# Recognition of Discriminator of mRNA Degradation by a Minibinder

The target was Discriminator of mRNA degradation, possibly a single domain of it: MTKMWWCHGVYNVYEYGRFKMSSTYARRVNAKTQVDAACEIVEWYAEFNAIEYMYEIVTINVVQIDTSLIQ

The starting binder had 90 residues: RSKRELRKIIKEEEKSLEKLYKEQLELSREKGEYIVVVSARHLELMKKAIKENGWKVVEEEEIKIGDGYFYVEGRPPEPGIMFYLIAIKQ

This is the structural model for those sequences.
């Protein structure tokens, strides 16, 4: 059963393998479990990775959103 | 490049991360519980930040996320291993 998760955390950016900066992200994810939601975050950023610019997800905080509170 | 340049880059990364970790712990202060998934190569810095800010790690579990590899200049590629942590405020 798919749930809605609020995922936020820290990522690093590398340029040709050299550290450039750290920053934060926040994104809503639909997934069956907390771990699945974390995997979605890692895979989503990986789609934009290239040797010129790479994103490394450093932390993922996963919070379940309770949609039953809003009817 | 040189070992000195790599150490400087690593220190810059650690400074940036320490600031962000402290901010994330402050956001969790009212709950008194911080739950996070952190990459394997940043695990020790996260644990250090947790301790230095008055928190205690009470659960740590290794998880595998994806099959990708990450490249950092001067280091071998690392597999997608992360750690699930639970910390409580002391």
């Amino acid at each position: 059963m798919t749930k809605m998760w609020w995922c936020h955390g820290v990522y690093n950016v590398y340029e040709y393998g050299r550290f450039k900066m750290s920053s934060t992200y926040a994104r809503r994810v639909n997934a069956k479990t907390q771990v699945d939601a974390a995997c979605e975050i890692v895979e989503w950023y990986a789609e934009f990775n290239a040797i010129e610019y790479m994103y490394e997800i450093v932390t993922i905080n996963v919070v379940q959103i309770d949609t039953s509170l809003i009817q | 490049r040189s070992k000195r340049e790599l150490r400087k880059i690593i220190k810059e990364e650690e400074k940036s991360l320490e600031k962000l970790y402290k901010e994330q712990l402050e956001l969790s202060r009212e709950k008194g519980e911080y739950i996070v998934v952190v990459s394997a190569r940043h695990l020790e810095l996260m644990k250090k930040a947790i301790k230095e800010n008055g928190w205690k790690v009470v659960e740590e579990e290794e998880i595998k996320i994806g099959d990708g590899y990450f490249y950092v200049e001067g280091r071998p590629p690392e597999p997608g291993i992360m750690f699930y942590l639970i910390a409580i405020k002391q």

The site comprised a set of target strands and a neighboring helix. The binder's first strand paired through backbone hydrogen bonds with target Val58 and Ile60, while its first helix lay across target Val10, Phe19 and Ser22. Its second helix met target Tyr14 and Glu56, and a loop reached the target helix at Cys39 and Val42.

All structures and effects on binding were computed, and none was measured. Each mutant was made from, and compared with, the best design so far, called the template. Residues belong to the binder unless marked as the target's.

## 1. Positions 13 and 41

The mutant with valine in place of Glu13 and isoleucine in place of Arg41 was predicted to bind less avidly than the template. Glu13, on the first helix, had hydrogen-bonded to target Asn12 and Tyr14. Arg41, on the second, had bonded to the same tyrosine and formed a salt bridge with target Glu56. Aliphatic side chains can do neither, which may explain the result, although the mutant could not be placed reliably on the target. The template was retained.

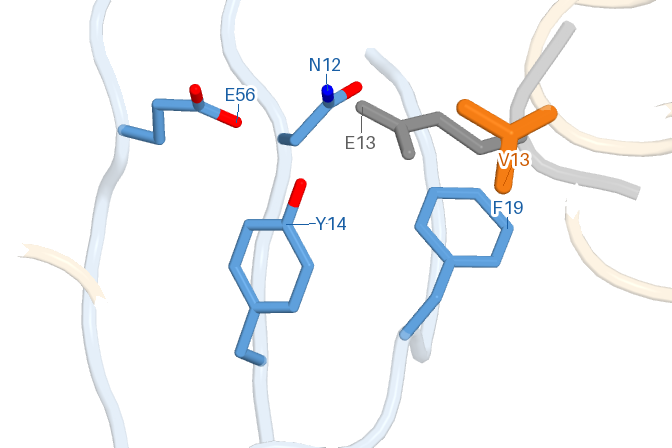
Valine (orange) in place of Glu13 (gray), with target Asn12, Tyr14, Phe19 and Glu56 (blue). In every panel, a dashed line is a polar contact in that particular model; the text follows the consensus of the predictions, so the two can differ.

## 2. Positions 13 and 34

Phenylalanine in place of Glu13, with glutamine in place of Tyr34, compromised predicted affinity. A phenyl ring cannot reproduce the glutamate's hydrogen bonds, and glutamine lacks the ring of Tyr34, which had rested against target Asn61 from the first strand. With no trustworthy model of the complex, either loss remained only a possible cause. Neither mutation was kept.

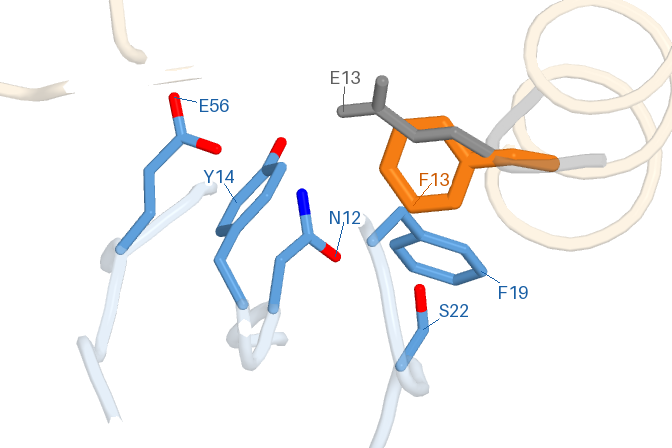
Phenylalanine in place of Glu13, with target Asn12, Tyr14, Phe19, Ser22 and Glu56.

## 3. Positions 42 and 84

Relative to the template, asparagine in place of His42 and leucine in place of Tyr84 made the modeled interaction neither stronger nor weaker. Asparagine preserved the second helix's contact with target Val58, and position 84, on the third strand, only grazed target Gln34 with either side chain. The template stood.

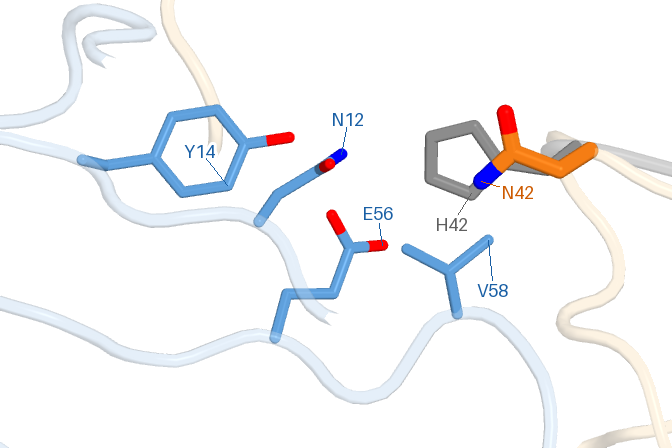
Asparagine in place of His42, with target Asn12, Tyr14, Glu56 and Val58.

## 4. Positions 24 and 65

Modeling suggested that threonine in place of Gln24 and tyrosine in place of Ile65 loosened binding. Gln24, on the first helix, had merely skimmed the target, whereas the loop residue Ile65 had nestled against target Cys39 and Val42. Tyrosine may have been too bulky or polar for that patch, but no dependable binding geometry emerged to support this. The pair was discarded.

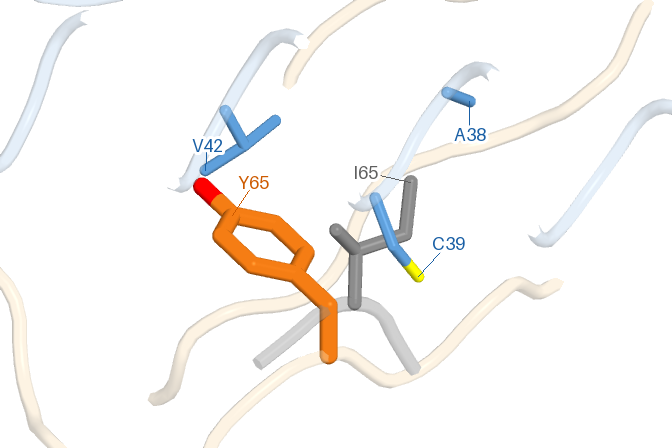
Tyrosine in place of Ile65, overlaid on the template's pose, with target Ala38, Cys39 and Val42.

## 5. Positions 39 and 82

The mutant with arginine in place of Ser39 and phenylalanine in place of Met82 was expected to bind far more avidly than the template. Ser39, on the first strand, had offered only backbone pairing with target Val58. Arginine kept this, packed against target Glu56 and Val58, formed a salt bridge with the glutamate and hydrogen-bonded to the backbone of target Ile57.

On the third strand, Met82 had contacted target Ile60, while phenylalanine reached target Val42 as well. Charge pairing and fuller hydrophobic packing plausibly both helped, despite the loss of a salt bridge between Glu73 and target Arg18. This mutant became the template.

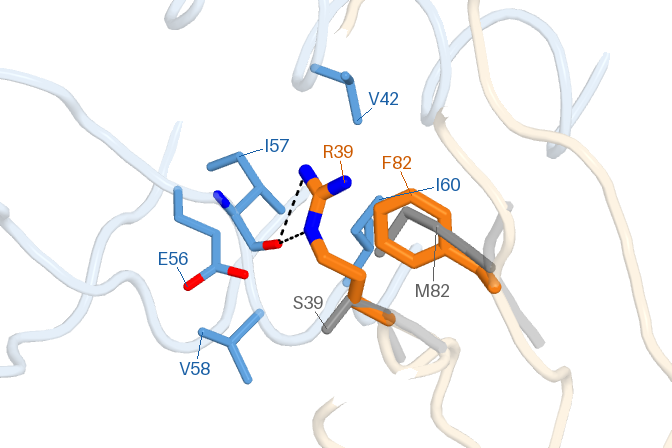
Arginine in place of Ser39 and phenylalanine in place of Met82, with target Val42, Glu56, Ile57, Val58 and Ile60.

## 6. Positions 9 and 82

Lysine in place of Ile9, with isoleucine in place of Phe82, severely compromised predicted affinity. Ile9, on the first helix, had leaned on target Arg18, which the like-charged lysine scarcely met. Ile82 lost the packing against target Val42 and Ile60, suggesting that a short, branched side chain could not span them. The two effects could not be separated, and both mutations were dropped.

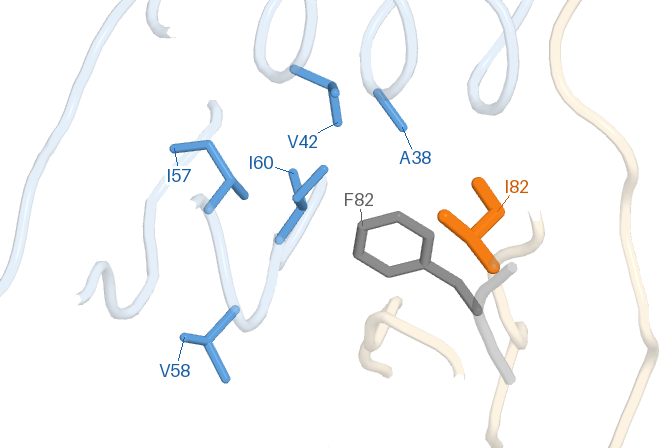
Isoleucine in place of Phe82, with target Ala38, Val42 and Ile60.

## 7. Positions 28 and 65

Relative to the template, tyrosine in place of Ser28 and leucine in place of Ile65 made the computed interaction stronger. Ser28, on the first helix, had made no consistent contact. The longer tyrosine packed against target His8 and hydrogen-bonded to it, and nearby Gln24 gained a bond to the same histidine. Leucine covered target Ala38, Cys39 and Val42 as isoleucine had. The contacts thus pointed toward tyrosine, though neither mutation was tested alone. Both entered the template.

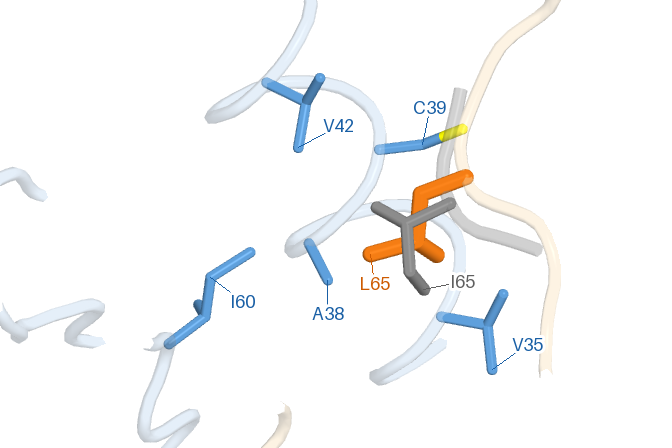
Leucine in place of Ile65, with target Ala38, Cys39 and Val42.

## 8. Positions 16 and 36

The modeled complex suggested that threonine in place of Ser16 and histidine in place of Val36 greatly loosened binding. On the first helix, threonine still touched target Ser22 but lacked serine's hydrogen bond to it. On the first strand, histidine lay against target Thr59 and Asn61, as valine had. Elsewhere, Leu17 lost its packing with target Val58, and His42 with target Glu56, so the added bulk may have disturbed the binder's seating. The template was unchanged.

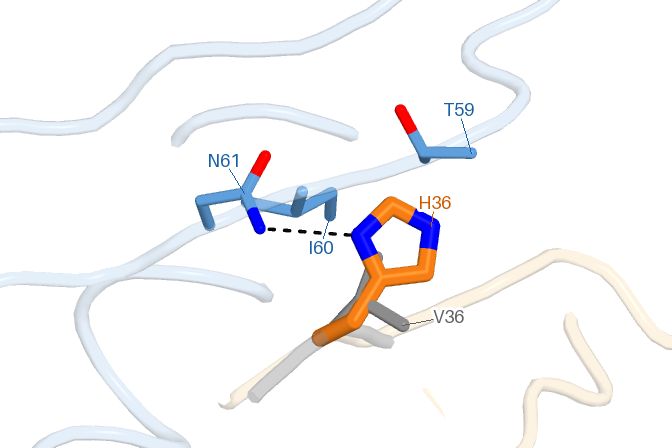
Histidine in place of Val36, with target Thr59, Ile60 and Asn61.

## 9. Positions 34 and 65

The mutant with glutamine in place of Tyr34 and alanine in place of Leu65 was predicted to bind far less avidly than the template. Glutamine gave up a marginal contact with target Asn61, and neighboring Ile35 lost its backbone hydrogen bond to that residue. Alanine still met target Cys39 and Val42 but no longer reached target Ala38. Thinner coverage of the helix and a less secure first strand were both plausible causes. Neither mutation was carried forward.

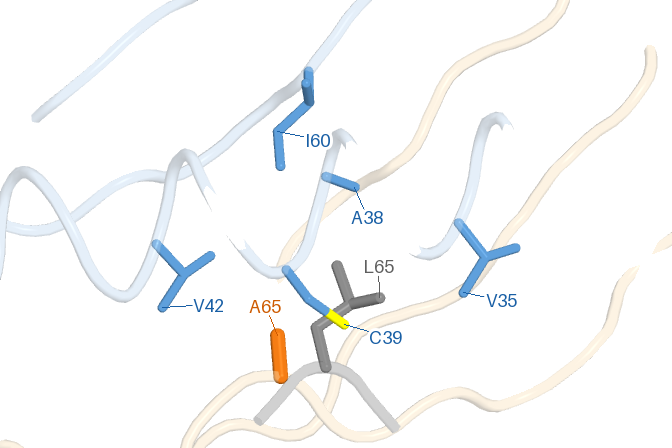
Alanine in place of Leu65, with target Ala38, Cys39 and Val42.

## 10. Positions 37 and 70

Phenylalanine in place of Val37, with tryptophan in place of Phe70, boosted predicted affinity. In the template, Val37 had contributed only backbone pairing with target Ile60. Phenylalanine preserved this and set its ring among target Gln34, Ala38, Ile60 and Val62, between helix and strand. Trp70, in a loop, made no stable contact, whereas Phe70 had lain on target Tyr14, Met54 and Glu56. The new packing presumably outweighed that loss, and both mutations joined the template.

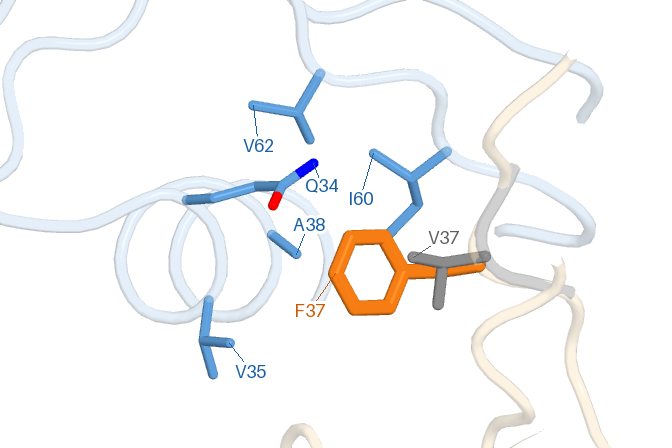
Phenylalanine in place of Val37, with target Gln34, Val35, Ala38, Ile60 and Val62.

## 11. Positions 38 and 82

Relative to the template, aspartate in place of Val38 and leucine in place of Phe82 made the modeled interaction much weaker. Aspartate put a charge in the pairing strand and largely gave up valine's contact with target Thr59. Leucine only brushed target Val42 and Ile60, again suggesting that hydrophobicity without reach was insufficient at position 82. Arg39 also lost its salt bridge to target Glu56. The pair was rejected.

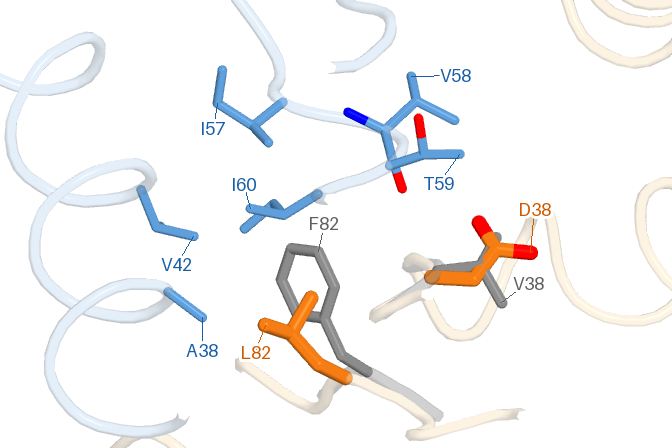
Leucine in place of Phe82 and aspartate in place of Val38, with target Ala38, Val42, Val58, Thr59 and Ile60.

## 12. Positions 70 and 71

The modeled complex suggested that phenylalanine in place of Trp70 and serine in place of Tyr71 left binding essentially unchanged. The restored phenylalanine engaged target Tyr14, Met54, Tyr55 and Glu56, while serine surrendered tyrosine's contact with target Ile51. Either the changes offset each other or this stretch of loop contributed little. The template stayed as it was.

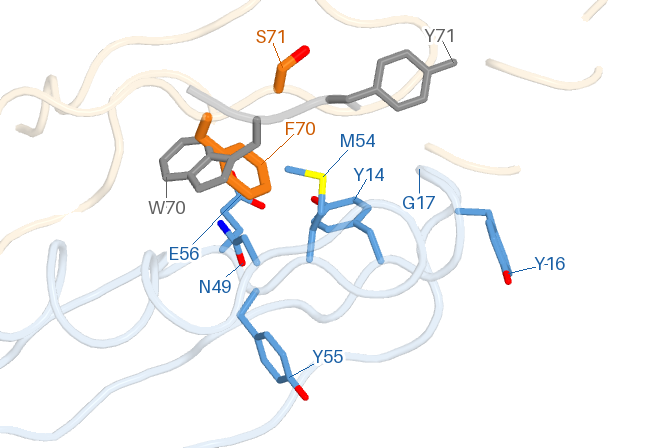
Phenylalanine in place of Trp70 and serine in place of Tyr71, with target Tyr14, Met54, Tyr55 and Glu56.

## 13. Positions 20 and 71

The mutant with histidine in place of Leu20 and tryptophan in place of Tyr71 was expected to bind about as well as the template. Histidine kept the first helix's contacts with target Val10, Ser22 and Ser23 and added a hydrogen bond to the backbone of target Ser22. Tryptophan retained target Ile51 and added target Met54. The cost of stripping water from histidine may have canceled these gains. Neither mutation was adopted.

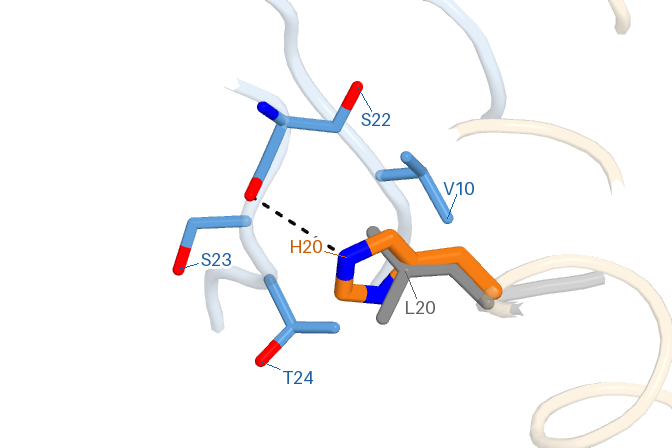
Histidine in place of Leu20, with target Val10, Ser22, Ser23 and Thr24.

## 14. Positions 21 and 72

Phenylalanine in place of Tyr21, with leucine in place of Val72, left predicted affinity about the same. On the first helix, phenylalanine held tyrosine's contact with target Val58 and also met target Val10 and Thr59, so the hydroxyl appeared dispensable. In the loop, leucine rested on target Tyr14 just as valine had. These conservative mutations were not retained.

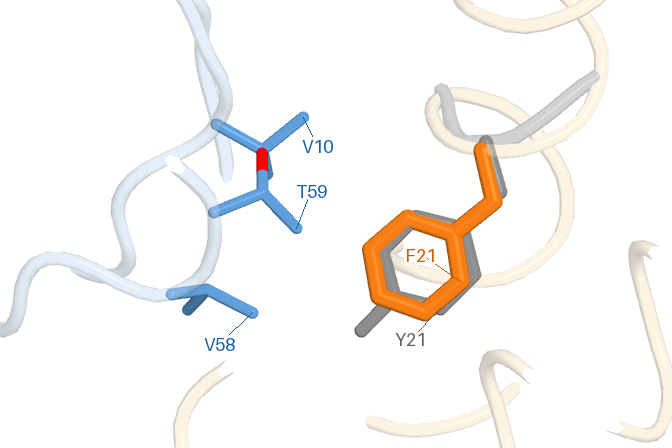
Phenylalanine in place of Tyr21, with target Val10, Val58 and Thr59.

## 15. Positions 39 and 42

Relative to the template, histidine in place of Arg39 and isoleucine in place of His42 made the computed interaction weaker. Both new residues still touched target Val58, but neither engaged target Glu56, which had received a salt bridge from Arg39 and a hydrogen bond from His42. The bond to the backbone of target Ile57 also vanished. A shorter, mostly neutral histidine and a nonpolar isoleucine probably suited this acidic spot poorly. The template was kept.

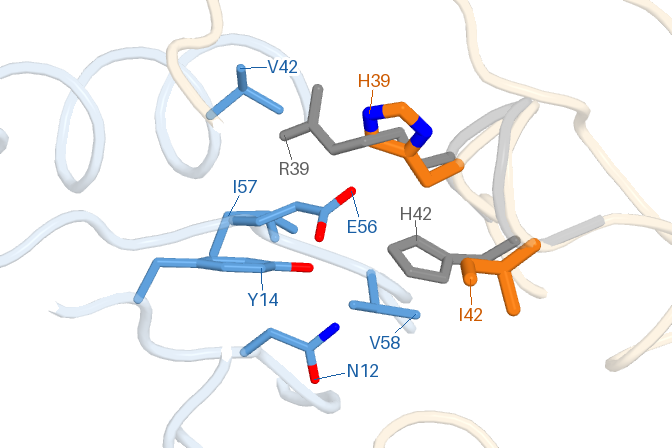
Histidine in place of Arg39 and isoleucine in place of His42, with target Glu56, Ile57 and Val58.

## 16. Positions 28 and 34

The modeled complex suggested that threonine in place of Tyr28 and leucine in place of Tyr34 loosened binding. Threonine hardly reached target His8 and made no hydrogen bond to it, apparently being too short, like the original serine. Leucine only grazed target Asn61, against which Tyr34 had packed, and Ile35 lost its backbone bond there. Both mutations were set aside.

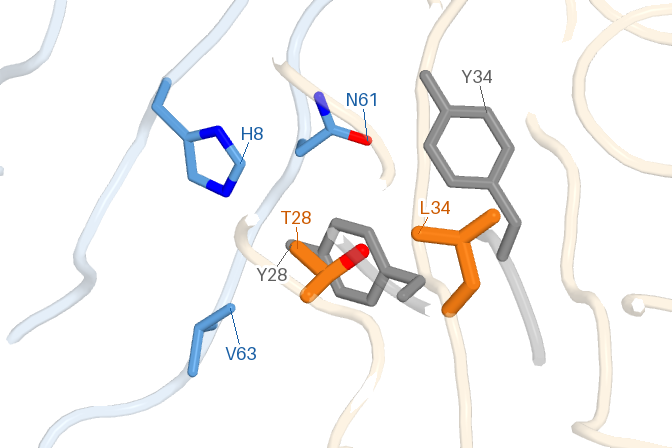
Threonine in place of Tyr28 and leucine in place of Tyr34, with target His8, Asn61 and Val63.

## The resulting design and the target's preferences

The best design overall was mutant 10: RSKRELRKIIKEEEKSLEKLYKEQLELYREKGEYIVFVRARHLELMKKAIKENGWKVVEEEEIKLGDGYWYVEGRPPEPGIFFYLIAIKQ

It differed from the start by Tyr28, Phe37, Arg39, Leu65, Trp70 and Phe82, and was predicted to bind far better, through a confidently modeled interface.

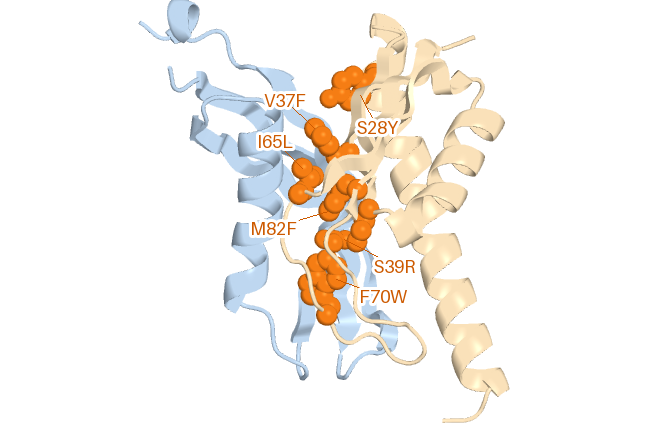
The whole final complex, with the target pale blue, the binder pale orange and side chains that differ from the start as orange spheres.

Because mutations came in pairs, preferences at single positions remained inferences. The predictions favored a binder strand paired with target Val58 and Ile60, carrying compact valines at 36 and 38. Beside it, they favored substantial hydrophobic side chains facing the target helix: phenylalanine at 37 and 82, and leucine or perhaps isoleucine at 65. The preferred polar partners were Arg39, supported by Arg41, for target Glu56; Glu13 for target Asn12 and Tyr14; Ser16 for target Ser22; and Tyr28 for target His8.

Positions 20, 21, 70 to 72 and 84 tolerated the alternatives tried, as position 42 did asparagine. The predictions disfavored mutants that put nonpolar side chains in the network around target Tyr14 and Glu56, shortened the reach of 28, 65 or 82, placed rings at 36 or 65, introduced charge at 9 or 38, or removed the tyrosine at 34.